Researcher: The target is a bacterial DUF2442 domain-containing protein: MIWITEAEYIREYKIRLVFNTGAEGIADLEDVLKNDKREIFRLTAKPGNFTKFRVEADTLVWDTGLDLAPEFLFDCVKLGEMVRG

The starting antibody Fv, numbered sequentially along each chain, is: VH: DVQLQESGPSLVKPSQTLSLTCSVTGDDFEYNAYSWIRKFPGNRLEYMGYVLNDETKFYNPSLKSRISITRDTSKNQYYLDLNSVTTEDTATYYCANSALPYWGQGTLVTVSA VL: DIVLTQSPATLSVTPGNSVSLSCRASQSIGSYLHWYQQKSHESPRLLIKAATTLESGIPSRFSGSGSGTDFTLSINSVETEDFGMYFCQQDYDSLYTFGGGTKLEIK

The predicted pose of the binder on its target:
């Protein structure tokens, strides 16, 4: 089972994440937020809303009410590493 | 054609609850989010808050404990309840979709003894 | 709260002349700034979205510019139908705010 232990805003739609496995990386959430048509994603993509997040109950949660699963975010970090490779 | 229309009382006494209904036609109501905005005498506009299709809400902090925005998808309606009104709540109230290109015509509510 | 300050409060113009209306934000809001027109007894009408994008159906004499904190709405060759109130509005976060408005009136 994977969960998030730390999250830090970097810039734009990039968040540095640390997982219980010791894995660490930057998730770029721009496409995730802007390509989903659900209103909560659109609202969370507003810059003034995006920076208002926290780690709560081992997930990443925004003040808008959006939460994203640790497994999904781990994949976002992994995909970023593959693209650079 | 998206249309929004406000309805409710035009006169409310101080300390009472102001209750308004917005009826929505021509929109995918069950998938969209909706807002309330008010315009005070003197042309000042104030965003009051929104409600999402999943009932997630945002309220302007200046109204926080007094405001409730709710919706009923079976009726294509959403509602504003503003508690404990004073004469300072006299305004024209607008409903609008969350992107704000579509506004209702507005309804003037006067708070007076 | 993100405060939007519009100037001037009132702008008197002779039809045919051009005008510019100013909106200044209390913090950087990128291009999350929109312009509305409101005539007496009407609902606000969206003119410009995202600082510069002309809304469908709005005459091309309207244009918007700026980003960050300083924004301008320009009306080239004002027509009699353009008189009324103009508001800027920001949606940088969920607490949308409006400027105090500029009244455009006949000189």

Modeller: Every structure and binding effect discussed here is computed rather than measured.

Researcher: Light S94 hydrogen-bonds to target N49, and light Y96 rests against target K46. With heavy E55D+P101A, both at positions lacking stable contacts, and light S94A+Y96D, would binding remain the same?

Modeller: No, it is predicted to fall sharply, with no reliable pose. Losing serine's hydroxyl or tyrosine's ring could be responsible.

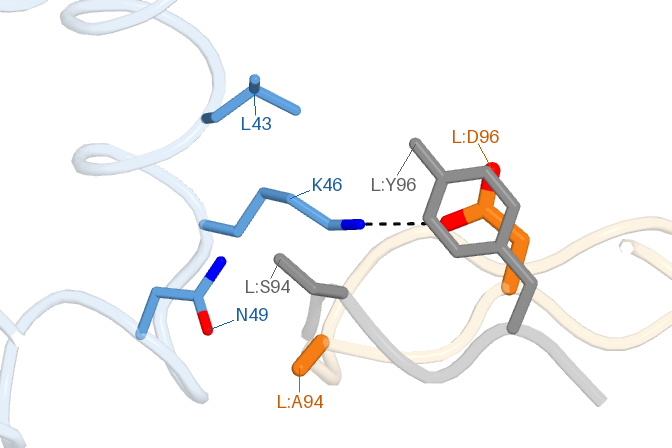
Light S94A+Y96D near target L43, K46 and N49, with old side chains gray, new ones orange and target residues blue. Only one of the repeated predictions is pictured each time, with dashes for its possible hydrogen bonds; only those that persist from model to model count as bonds in the text.

Researcher: Light D91 holds target K46 through a salt bridge and a backbone hydrogen bond. Is light D91W an improvement or a regression?

Modeller: A large predicted regression, without a convincing pose. Tryptophan cannot pair with lysine's positive charge, and its bulk may crowd the site.

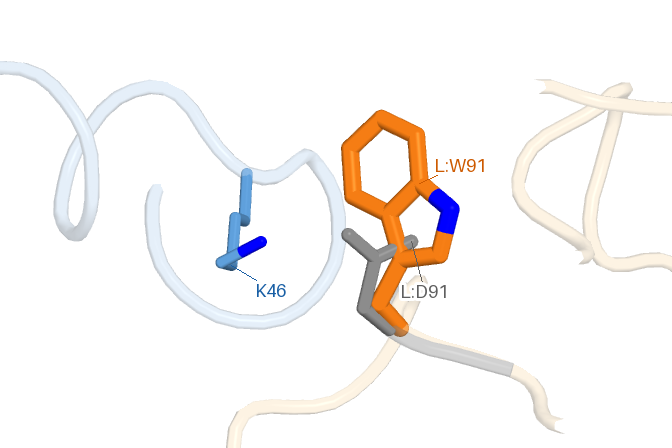
Light D91W, laid onto the earlier pose, near target K46.

Researcher: Characterise heavy T56S+P101D with light D91N+S94I. Heavy T56 grazes target T64, while the light residues hold target K46 and N49.

Modeller: Severely impaired predicted binding, and an uncertain placement. Asparagine lacks aspartate's charge and isoleucine lacks serine's hydroxyl, so both polar anchors may suffer.

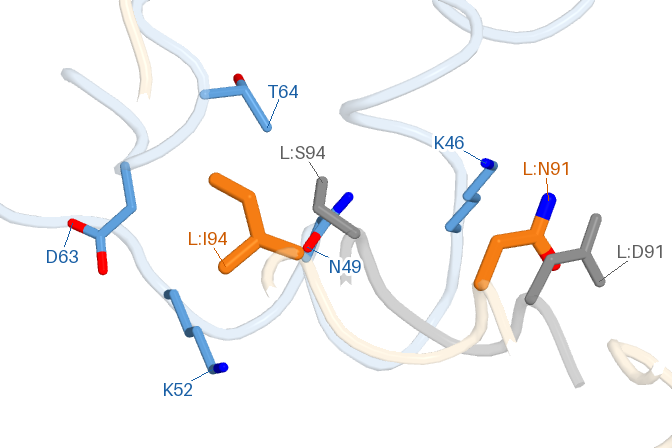
Light D91N+S94I near target K46, N49, K52, D63 and T64.

Researcher: Light Y92 lies against target P47 and G48, bonding backbone to backbone with the glycine. If light Y92H were the only difference, would binding hold?

Modeller: No, it is expected to decrease. Histidine keeps the backbone bond and proline contact but loses the glycine packing, probably because its smaller ring covers less surface.

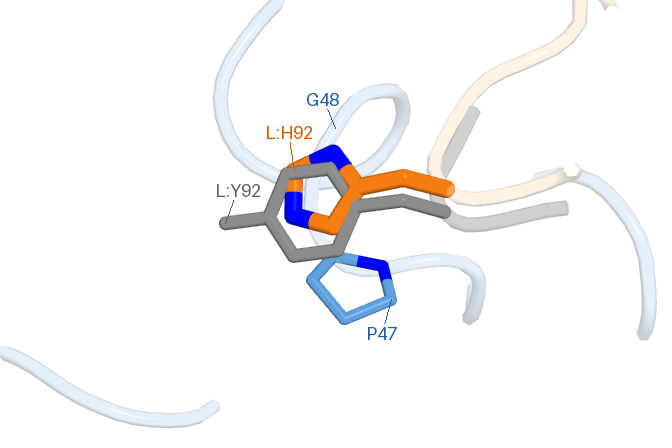
Light Y92H beside target P47 and G48.

Researcher: Heavy L52 touches target I40 and L43, heavy S98 hydrogen-bonds to target E39 and R42, and light Y32 meets target P47. Does heavy L52I+S98L with light Y32F+Y92F help or hurt?

Modeller: It hurts predicted binding. Both phenylalanines preserve their contacts, heavy I52 meets target E39 and I40, and heavy F58 picks up target L43. However, heavy L98 finds no stable partner and heavy A33 leaves target E39. The lost serine bonds are a plausible cause, though not an isolated one.

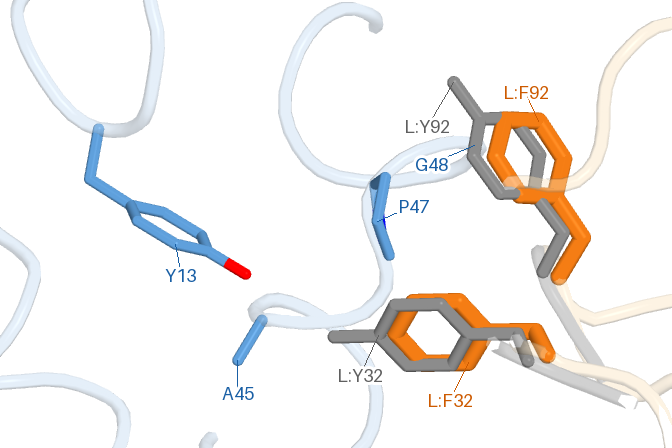
Light Y32F+Y92F near target Y13, A45, P47 and G48.

Researcher: What comes of heavy D28S+D54E with light S94V+Y96D? The heavy positions have no stable contacts, and the light ones meet target N49 and K46.

Modeller: Much weaker predicted binding, with no dependable pose. As in the first variant, losing the light chain's hydroxyl and ring may explain it.

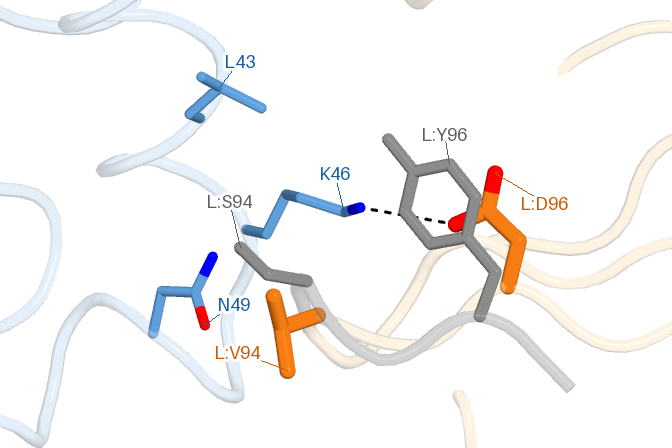
Light S94V+Y96D near target L43, K46 and N49.

Researcher: Heavy Y31 only brushes target E39. Would heavy Y31L leave binding the same?

Modeller: Yes, about the same in the prediction. Leucine brushes that glutamate too, suggesting the ring contributes little here.

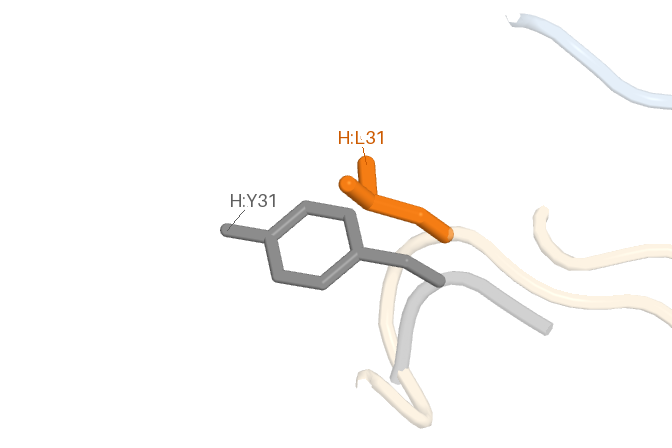
Heavy Y31L, with no target residue close enough to draw.

Researcher: Heavy Y50 leans on target L43. Is heavy Y50I+S98W with light Y32M+Y92T, which also replaces partners of target E39, R42, P47 and G48, a gain or a loss?

Modeller: A large predicted loss, in a different pose. Heavy I50 meets target R11, and heavy W98 meets target E12, Y13 and P47. Light M32 touches target K14 and I26, and light T92 reaches target R16 and I26. Removing three rings while enlarging a serine probably spoils the original fit.

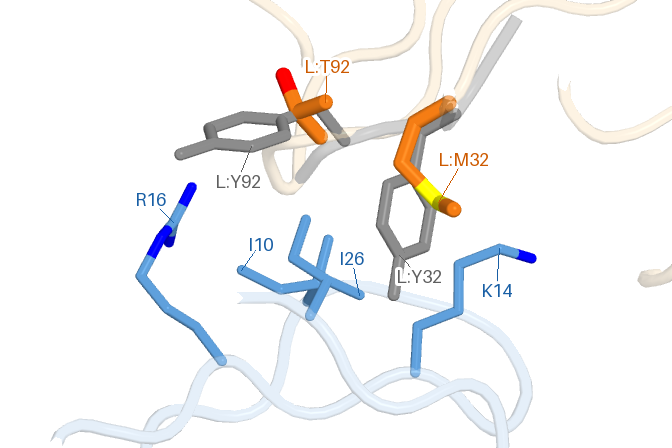
Light Y32M+Y92T near target I10, K14, R16 and I26, with the old binder laid onto the new pose.

Researcher: Characterise heavy Y50F alone, at that contact with target L43.

Modeller: Essentially unchanged predicted binding. Phenylalanine keeps the contact, so the hydroxyl seems dispensable. Heavy L52 releases target L43, while heavy F58 gains it and target T64. The starting design remains the best design so far.

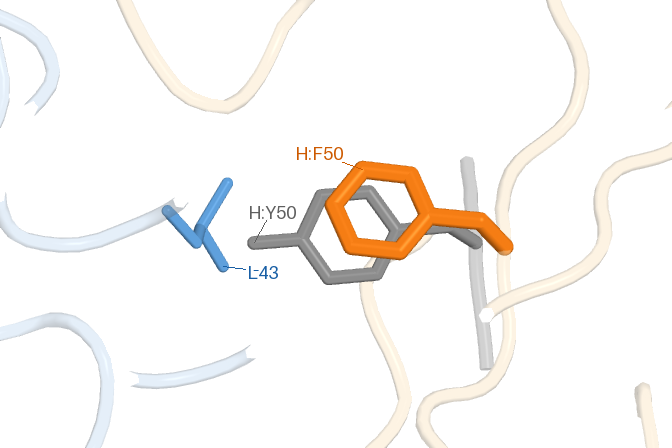
Heavy Y50F beside target L43.

Researcher: Light S94 bonds to target N49 through both backbone and side chain. Would binding stay level with light S94I alone?

Modeller: No, modelled binding drops steeply, and no trustworthy pose emerges. Isoleucine's branched side chain cannot hydrogen-bond and may be too large.

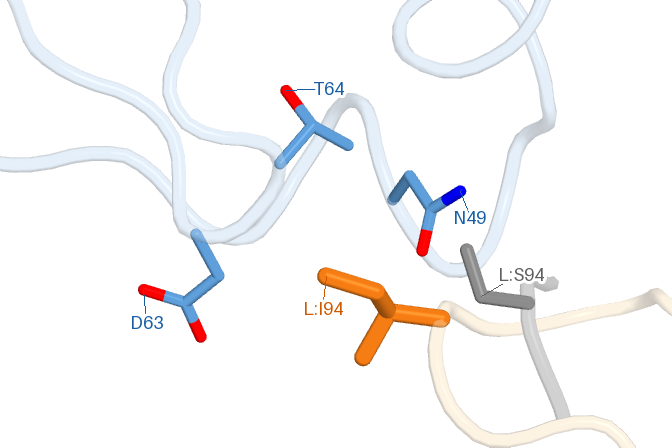
Light S94I near target N49, D63 and T64.

Researcher: Is heavy Y31E+P101A with light S31D+Y32W an improvement or a regression? Of these positions, only light Y32 has a firm contact, with target P47.

Modeller: A predicted improvement, and all four changes carry forward. Light W32 covers target K46 as well as P47. Heavy E31 still only skims target E39, and the other two make no lasting contact. The broader ring may explain the gain, but its contribution is not isolated.

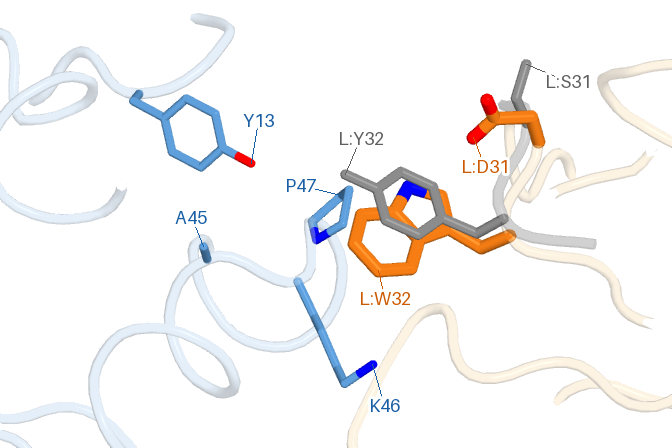
Light S31D+Y32W near target Y13, A45, K46 and P47.

Researcher: Heavy N32 scarcely reaches target E39. How does heavy N32K compare with this new best design so far?

Modeller: Predicted binding is on par, so the change is not kept. Lysine also scarcely reaches the glutamate, and opposite charges alone do not ensure a salt bridge.

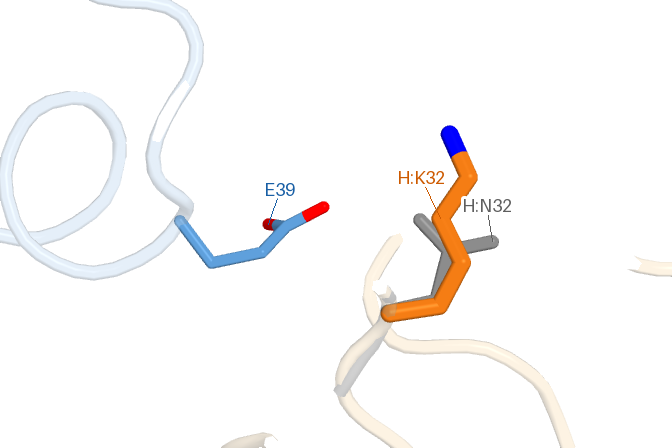
Heavy N32K near target E39.

Researcher: Would binding remain the same with light D31K+W32Y+S94V+L95P? Light D31 and L95 lack stable contacts, while the other two engage target K46, P47 and N49.

Modeller: No, it is computed to fall greatly, leaving the pose unresolved. Losing the serine is again a suspect, though the smaller ring, reversed charge or stiff proline could contribute.

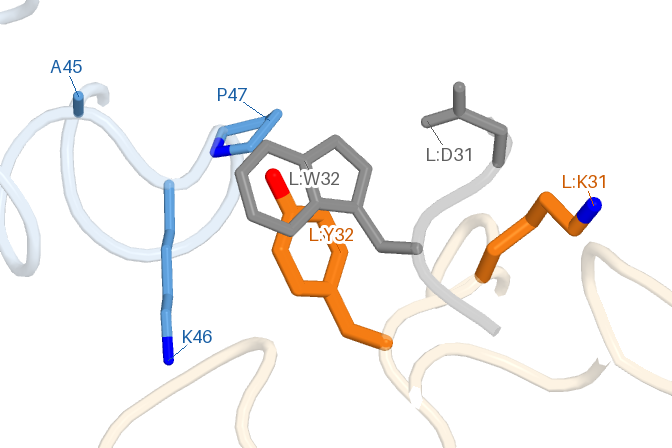
Light D31K+W32Y near target A45, K46 and P47.

Researcher: Is heavy Y50E with light D91G+Y92F+Y96F better or worse? These positions touch target L43, K46, P47 and G48.

Modeller: Far worse in the prediction, with no reliable placement. Glycine removes the acid paired with target K46, and glutamate puts charge by hydrophobic target L43. Either could be costly.

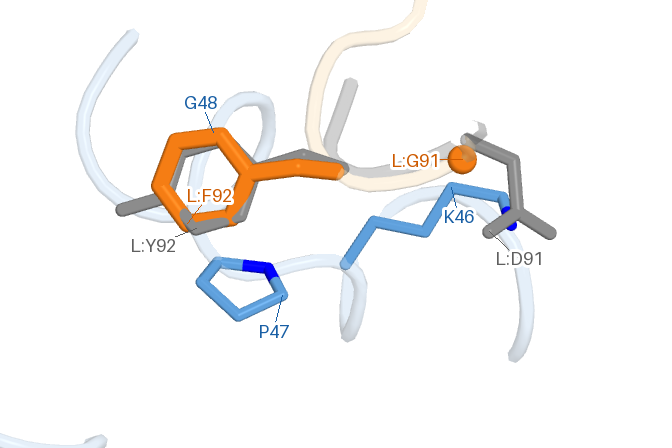
Light D91G+Y92F, laid onto the earlier pose, near target K46, P47 and G48.

Researcher: Light D93 touches target G48 and forms a salt bridge with target K52. Characterise light D93S+S94T with heavy Y50S+L52Y, which also alters partners of target I40, L43 and N49.

Modeller: Greatly impaired predicted binding, without a clear pose. The missing charge and reshaped hydrophobic patch may both matter, so threonine cannot be judged separately.

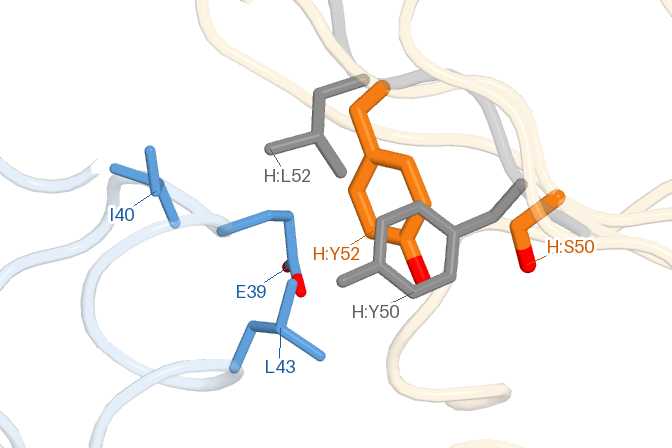
Heavy Y50S+L52Y near target E39, I40 and L43.

Researcher: If light D93T, facing target G48 and K52, were the only change, would binding hold?

Modeller: No, it is expected to decrease sharply. Threonine still touches the glycine but loses the salt bridge, which points to the charge as the important feature.

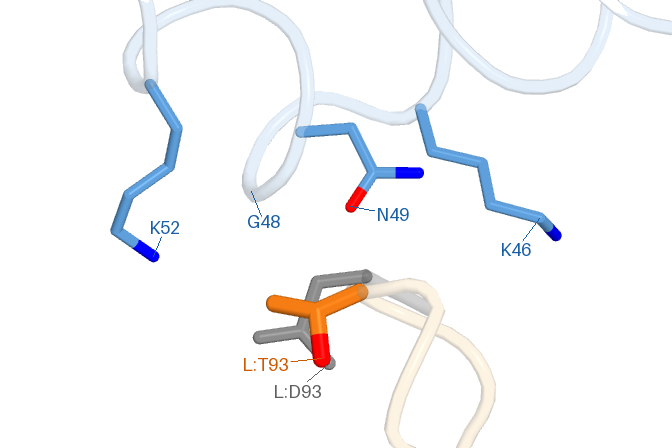
Light D93T near target K46, G48, N49 and K52.

Researcher: Is heavy Y50W with light Y92N+D93N+Y96F an advance or a setback? The old residues contact target L43, K46, P47, G48 and K52.

Modeller: A large predicted setback. Heavy W50 and light F96 keep their partners. Light N92 hydrogen-bonds to the backbone of target G48 but loses the ring's packing, and light N93 loses the bridge to target K52. Both losses echo earlier single changes and probably contribute.

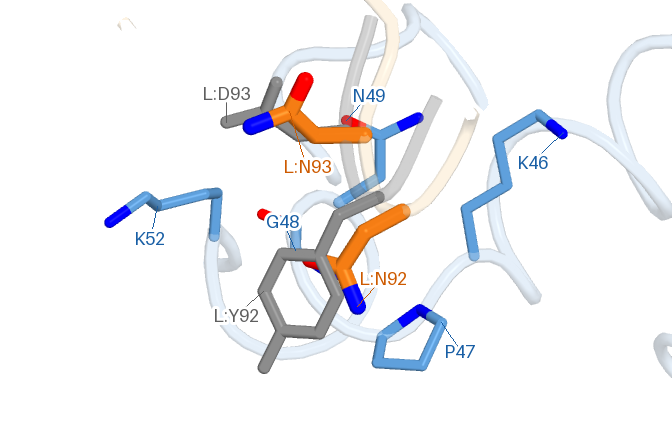
Light Y92N+D93N near target K46, P47, G48, N49 and K52.

Researcher: Heavy D54 has no stable target contact. Characterise heavy D54E alone.

Modeller: Improved predicted binding, and the change is kept. The glutamate makes no lasting contact itself. Elsewhere, heavy T56 hydrogen-bonds to the backbone of target T64, the backbone of heavy A33 bonds to target E39, and heavy L52 trades target L43 for E39. The longer side chain may act indirectly by shifting its loop. It appeared earlier in a much poorer combination, so grouped changes can hide a useful one.

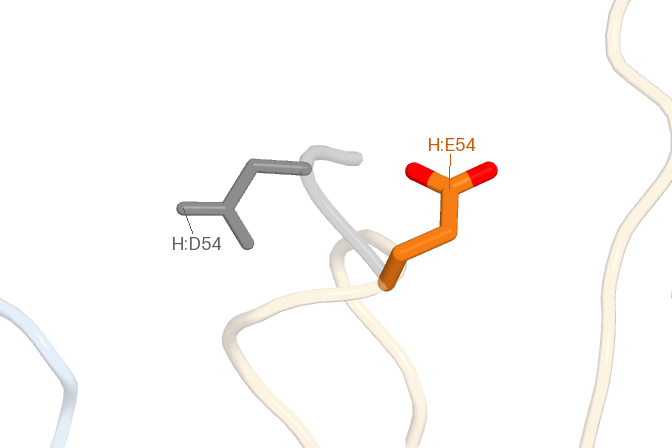
Heavy D54E, with the old binder laid onto the new pose and no target residue close enough to draw.

Researcher: Which design is best overall?

Modeller: The one carrying heavy Y31E+D54E+P101A and light S31D+Y32W, which has a confidently modelled interface and far better predicted binding than the start: VH: DVQLQESGPSLVKPSQTLSLTCSVTGDDFEENAYSWIRKFPGNRLEYMGYVLNEETKFYNPSLKSRISITRDTSKNQYYLDLNSVTTEDTATYYCANSALAYWGQGTLVTVSA VL: DIVLTQSPATLSVTPGNSVSLSCRASQSIGDWLHWYQQKSHESPRLLIKAATTLESGIPSRFSGSGSGTDFTLSINSVETEDFGMYFCQQDYDSLYTFGGGTKLEIK

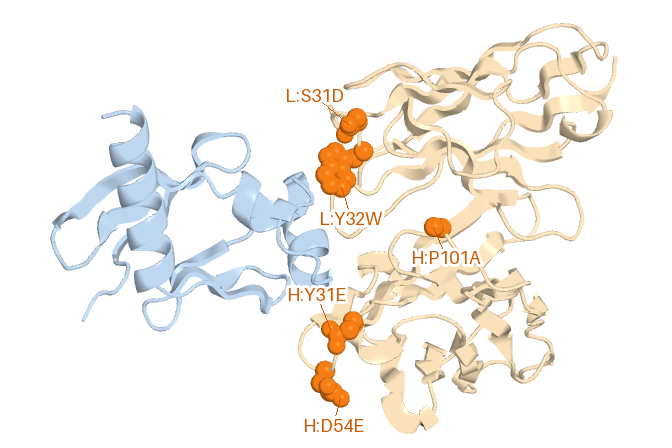
The final complex, with the target pale blue, the binder pale orange and side chains that differ from the start as orange spheres.

Researcher: What does this target want from a binder?

Modeller: The predictions favor acids at light 91 and 93 to pair with target K46 and K52, and a small, hydrogen-bonding serine at light 94 for target N49. Around them, aromatic rings at light 32, 92 and 96 cover target A45 through G48, with tryptophan at light 32 in the best design.

On the heavy chain, they favor tyrosine or phenylalanine at 50 against target L43, leucine at 52 against target I40, and glutamate over aspartate at 54. Small heavy residues A33, T56 and S98 supply hydrogen bonds to target E39, T64 and R42, respectively.

They argue against neutralising either light-chain acid, putting bulk at light 94 or shrinking the ring at light 92. Large hydrophobic residues at heavy 98 and aspartate at light 96 also look unfavorable, though that evidence comes only from combined changes.